Scientist: The target is the bacterial divalent-cation tolerance protein CutA: MEPVVLVLTTTGSEEQGINIAETLVERGQAACVNIVKKVRSIYRWKGEIWDDEEFLLVIKTRETCFAKVRETIRELHSYELPEVLCVPVSQADEKVQAWIVGATGGLPRKSESAAE

The starting minibinder is: NRELEKNRKKIKRLARTAFFLQFKELLGPGAERRILKELDEFGGKQFVKAFDEIMAGYDRILSEEESERVIAEIVERAMAKLKAKYAEILAQQ

Co-folded model of the target and the binder:
Amino acid sequence: MEPVVLVLTTTGSEEQGINIAETLVERGQAACVNIVKKVRSIYRWKGEIWDDEEFLLVIKTRETCFAKVRETIRELHSYELPEVLCVPVSQADEKVQAWIVGATGGLPRKSESAAE
Amino acid sequence: NRELEKNRKKIKRLARTAFFLQFKELLGPGAERRILKELDEFGGKQFVKAFDEIMAGYDRILSEEESERVIAEIVERAMAKLKAKYAEILAQQ
């Protein structure tokens, strides 16, 4: 069965996060996007420490979709170079993995379907 | 009622995408990160407000032509507020 990943990015507003999430799902580039509200981002930028409220997107998709997901995020995100991180999923429930693969246009493993 | 909600969600989704594409065009490359964060937060609020205000005048499913006009009106109203805010911020530099 094709590998699945979590893709992580942050947005400066909930509405920007919703825009990206809806577009990814509509395009079949993600099975699901969770939006974690009001994450606190502490970082150094231009010699100062910043403390901002942001929104974390947790994007569930196939590994081979990462390039398309990144392209869509870059297209829509207000930042020119948004942070986009890919986290491999080492293990997943087989039915959940099959759902993610199916929702993004991949093919689940046939041996599991035949076991029924 | 279910069909009305589907129609409104579709209009909101299409308007949101159009708004944020214009938002990105407005800022262009190289806008300062603090300004981007502030405008993103403000713009998101203005989009929701414009959507709510305009859609309050409708209690029926909109045709495709009507939907396109309403989407353009929502985006125009939200963008006008965003542009005014951006100009204010730049004047304070």

Every structure and binding outcome here comes from prediction, not measurement.

What does the binder substitution R34P, in helix 2, do?

Colleague: It is predicted to be neutral, so R34 stays. The arginine rests against target W50, while proline reaches both W50 and W45. Salt bridges also appear from binder E32 to target K46 and from binder R33 to target E54 and E83, without a net gain.

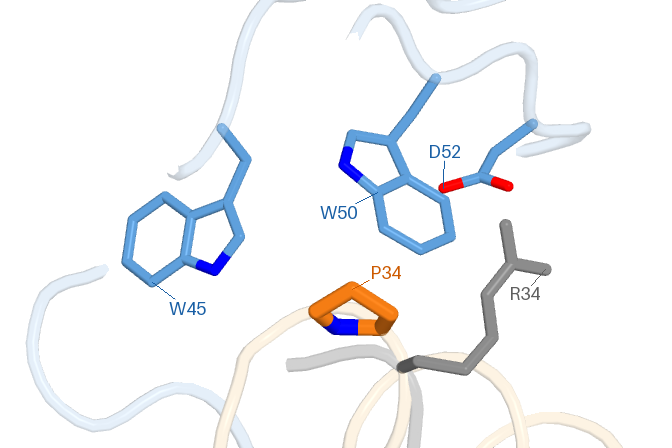
R34P with target W45, W50 and D52, showing the old side chain in gray, the new one in orange and target residues in blue. Throughout, dashed lines are the polar contacts of just the one model drawn; the description keeps to bonds found in a majority of the models.

Scientist: And proline one position earlier, R33P?

Colleague: That is predicted to be deleterious and is dropped. R33 hydrogen-bonds to target Y43 and lies against Y43, W45 and Y79. Proline keeps only the W45 contact, suggesting that this aromatic patch needs a longer side chain.

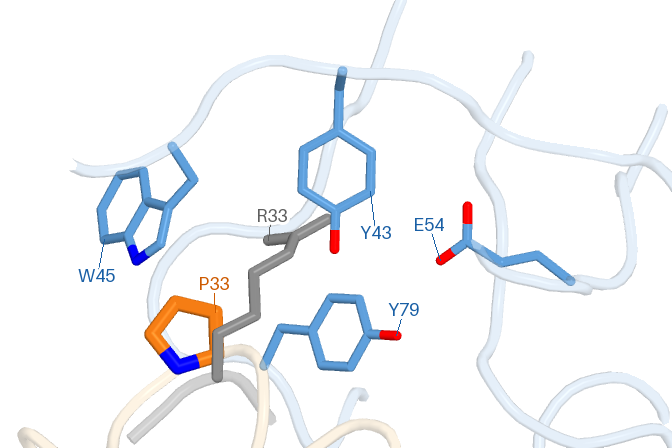
R33P with target Y43, W45, E54 and Y79.

Scientist: What about R13E, P29A and K37R together?

Colleague: The prediction is strongly deleterious, and none is kept. In the working design, helix 1 residue R13 meets target E22, loop residue P29 grazes target E80, and K37 in helix 2 touches target G12 and hydrogen-bonds to the E53 backbone. The variant cannot be placed reliably. Glutamate near E22 may be repelled, but this trial cannot separate the substitutions.

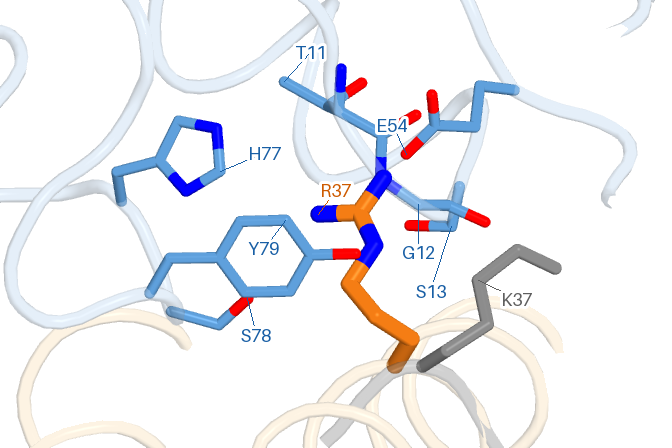
K37R, with the variant laid onto the earlier design's pose, near target G12, S13, E54 and Y79.

Scientist: How does the combination of F23S, K37S and F47R fare?

Colleague: It too is predicted to be strongly deleterious and is discarded. Besides replacing K37, it removes F23, which sits against target S78, and F47, which skims target E15. No dependable binding arrangement emerges. Losing the phenylalanines might disturb the binder's own packing, though no single substitution can be blamed.

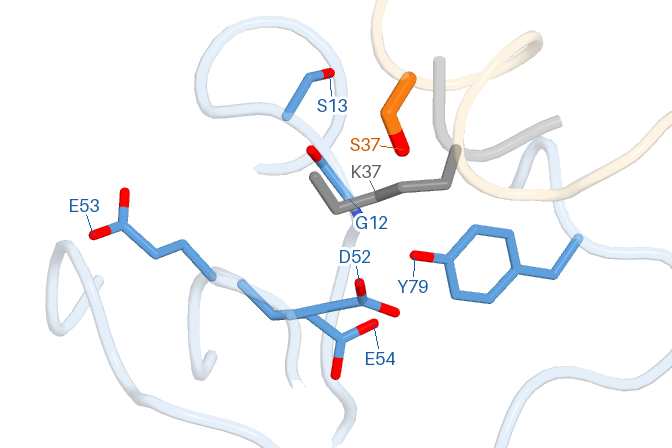
K37S with target G12, S13, D52, E53, E54 and Y79.

Scientist: What happens with G30N, in the binder's loop?

Colleague: The predicted effect is neutral, and glycine remains. Its backbone hydrogen-bonds to target E80, whereas asparagine makes no lasting contact. Binder P29 settles against E80, which may compensate.

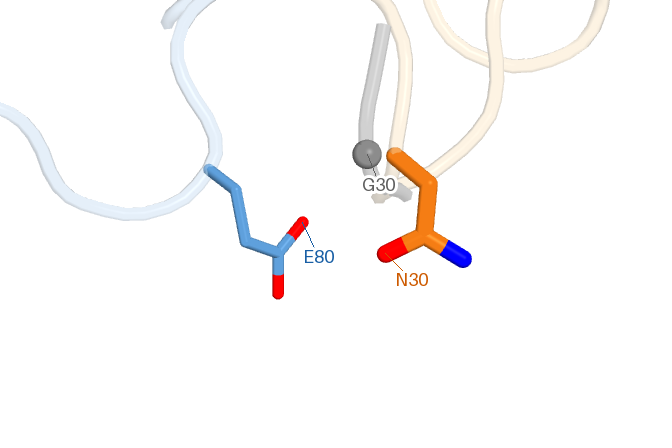
G30N with target E80.

Scientist: And L36V, in helix 2?

Colleague: This is predicted to be beneficial and enters the working design. Leucine contacts target Y79, while valine contacts both S78 and Y79. The shorter, branched side chain probably fits this target loop more snugly.

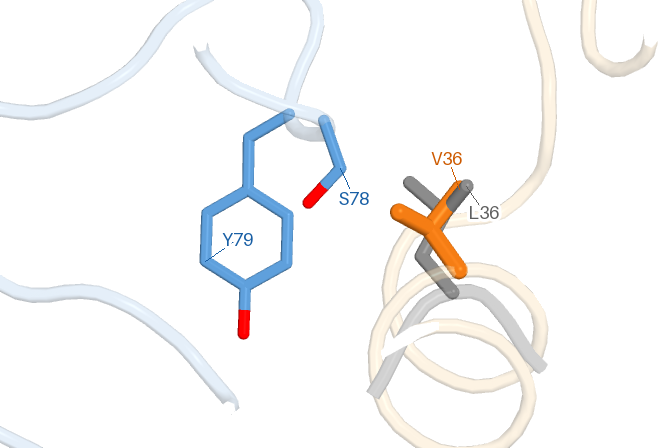
L36V with target S78 and Y79.

Scientist: With V36 in place, what does G30D do?

Colleague: It comes out neutral in the prediction and is not adopted. Like asparagine, aspartate gives up the backbone hydrogen bond to target E80 and finds no stable partner, so that bond appears dispensable.

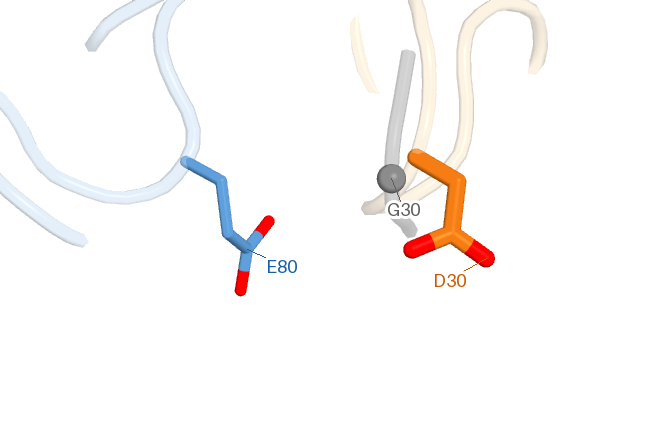
G30D with target E80.

Scientist: How about E32S, in the same loop?

Colleague: Again the prediction is neutral, so E32 stays. Glutamate has no persistent target contact here, and serine only brushes target W45. Binder D40 gains a contact with target Q16, to no evident advantage.

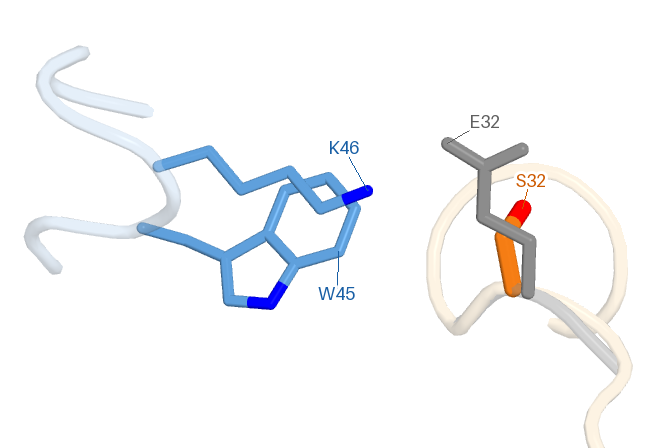
E32S with target W45 and K46.

Scientist: And E32P?

Colleague: Proline is also predicted to be neutral, leaving the working design unchanged. Neither residue engages the target steadily, which may explain why this position accepts such different side chains.

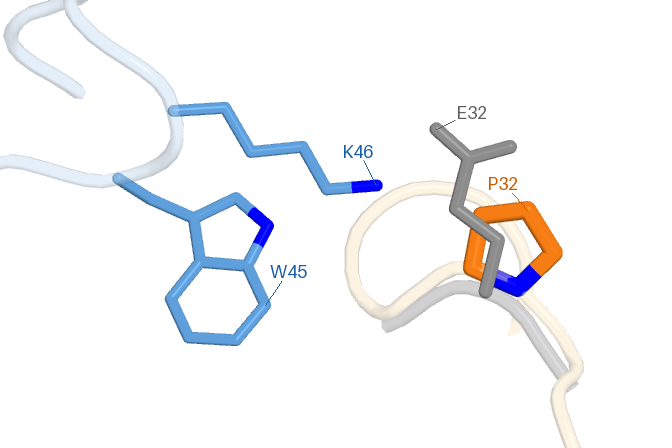
E32P with target W45 and K46.

Scientist: What does T17R do in helix 1?

Colleague: It is predicted to be beneficial and is carried forward. Threonine's hydrogen bond to target N19 gives way to an arginine near target R27, a like charge, while binder D40 picks up a contact with target Q16. These contacts do not readily explain the gain.

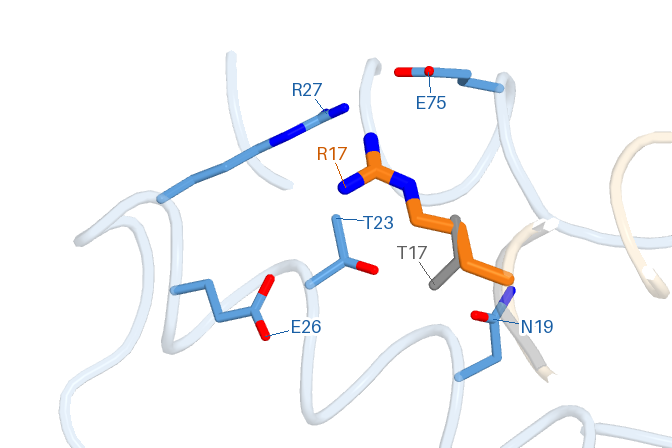
T17R with target N19, T23, E26, R27 and E75.

Scientist: What comes of combining R16K, R34Y and E41L?

Colleague: A strongly deleterious prediction, so the set is rejected. Binder R16 forms salt bridges with target E15 and E22 and lies against I18 and N19. Lysine retains these except for the E22 bridge. Tyrosine at 34 still meets target W50 but loses the salt bridge R34 now makes with target D52. Position 41 only grazes target G12 and S13 either way.

Binder K37 also loses contact with D52, and binder D40 loses its hydrogen bond to the G12 backbone. Poorer pairing with the acidic surface is a plausible cause, but the individual contributions are unresolved.

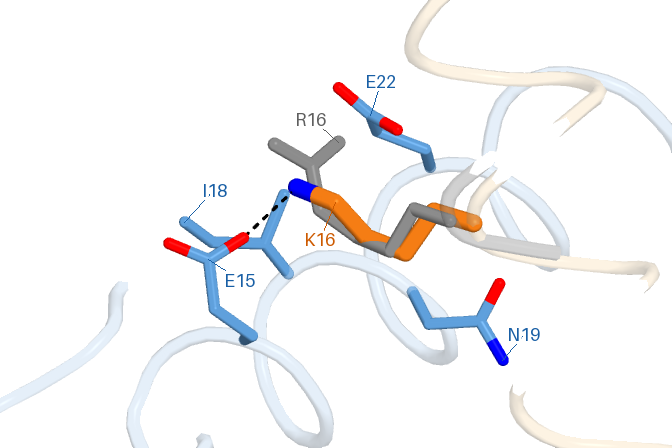
R16K with target E15, I18, N19 and E22.

Scientist: What about F20T, F23Q and D40L?

Colleague: Together they are predicted to be strongly deleterious and are set aside. Binder F20 lies across target E15, Q16 and N19, and F23 meets target S78. Binder D40 hydrogen-bonds to target S13 and the G12 backbone, and touches Q16. The variant's placement is too uncertain to read new contacts, but losing both aromatic packing and polar anchoring could account for the result.

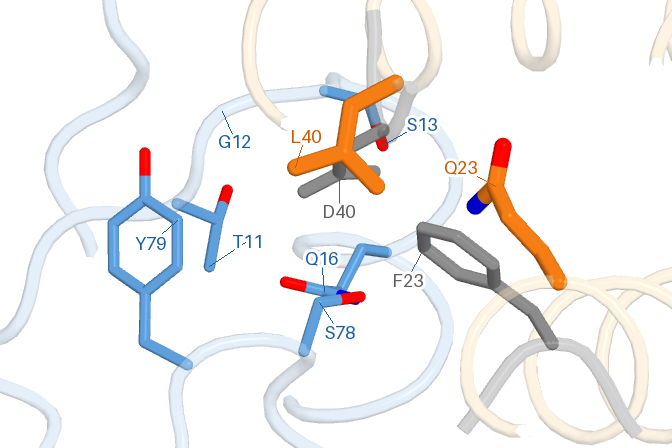
D40L and F23Q with target G12, S13, Q16, S78 and Y79.

Scientist: And D40A alone, in helix 2?

Colleague: Its predicted effect is strongly deleterious, so aspartate stays. Alanine loses the hydrogen bonds to target G12 and S13 and scarcely reaches S13 and S78. Binder L27 also loses its S78 contact. The carboxylate seems to anchor this target loop by accepting hydrogen bonds, which a methyl group cannot do.

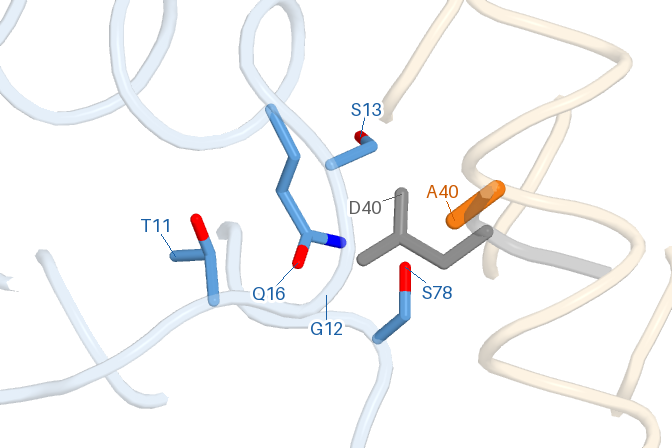
D40A with target T11, G12, S13, Q16 and S78.

Scientist: How does F20E fare in helix 1?

Colleague: It is predicted to be deleterious and is not kept. Glutamate still contacts target Q16 and N19 and adds hydrogen bonds to the Q16 side chain and backbone, but loses the contact with E15. The broad ring probably covers this helix better, and it avoids putting a negative charge near E15.

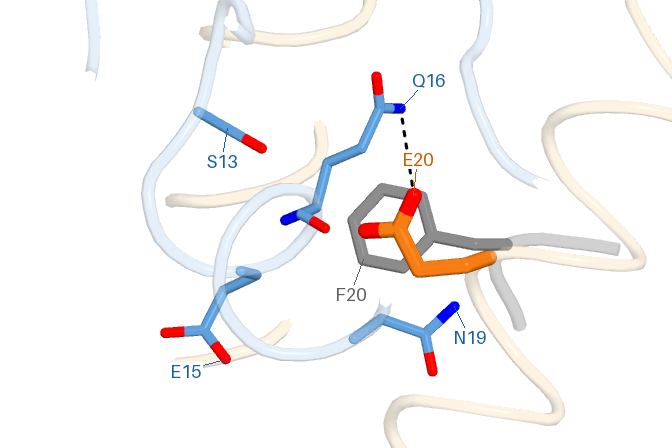
F20E with target S13, E15, Q16 and N19.

Scientist: What about F23M and L26Y in helix 1, with A31V in the loop?

Colleague: The combination is predicted to be beneficial, and all three join the working design. Methionine touches target S78 more lightly than phenylalanine does, and positions 26 and 31 have no sustained target contact before or after. Binder L21 gains packing against target L76, but binder L27, R33 and R34 lose their respective interactions with target S78, W45 and D52. The contacts leave the improvement unexplained, and no one substitution can take credit.

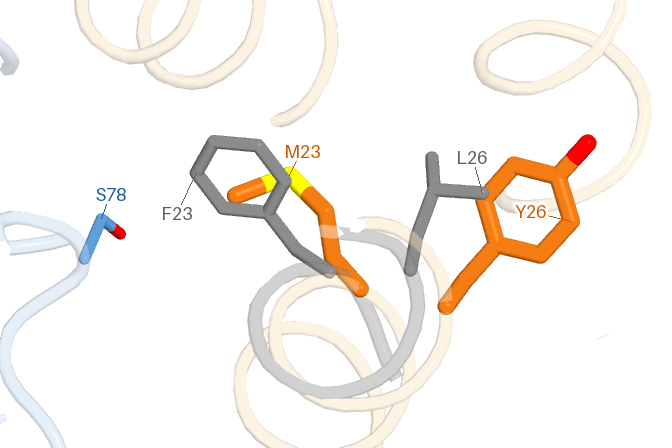
F23M and L26Y with target S78.

Scientist: And R17K?

Colleague: The prediction is deleterious, so arginine remains. In the current working design, R17 makes a backbone hydrogen bond to target N19 and a salt bridge with target E26. Lysine loses both and touches target L76, while still sitting near target R27. Arginine's longer reach may let it offset that like charge by pairing with E26. New contacts from binder D40 to target S78 and the S13 backbone do not make up the difference.

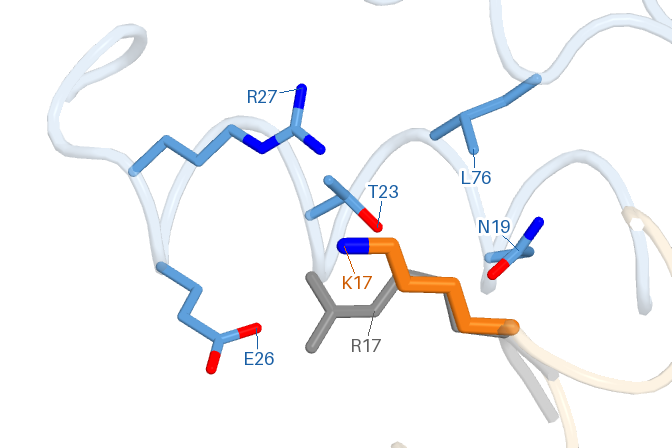
R17K with target N19, T23, E26, R27 and L76.

Scientist: Which design is best overall?

Colleague: The one carrying T17R, F23M, L26Y, A31V and L36V. It is predicted to be far better than the start, with a confidently modelled interface. Its sequence is: NRELEKNRKKIKRLARRAFFLQMKEYLGPGVERRIVKELDEFGGKQFVKAFDEIMAGYDRILSEEESERVIAEIVERAMAKLKAKYAEILAQQ

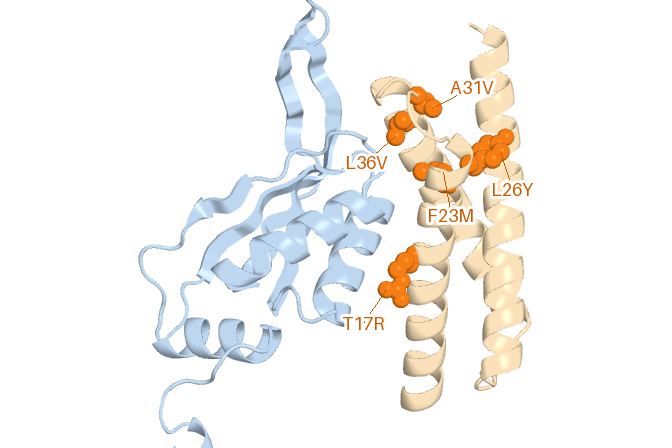
The final complex, with the target pale blue, the binder pale orange and side chains that differ from the start as orange spheres.

Scientist: So what does CutA want from a binder?

Colleague: On binder helix 1, the predictions favor arginines facing target E15, E22 and E26. The evidence is direct at 17, where arginine outperforms threonine and lysine, while support for R13 and R16 comes from contacts and combined substitutions. Phenylalanine at 20 covers the same target helix. Binder L21 against target L76 and binder K24 bonding to the nearby target backbone extend the interface, though neither is tested.

On helix 2, they favor aspartate at 40 beside target S13, a compact valine at 36 against target S78 and Y79, and arginine at 33 reaching target Y79 and E54. Binder K37 bonds to the target E53 backbone, but is only varied in combinations. Binder positions 30, 32 and 34 tolerate the single substitutions tried. The predictions argue against alanine at 40, proline at 33, glutamate at 20, and treating lysine as interchangeable with arginine at 17.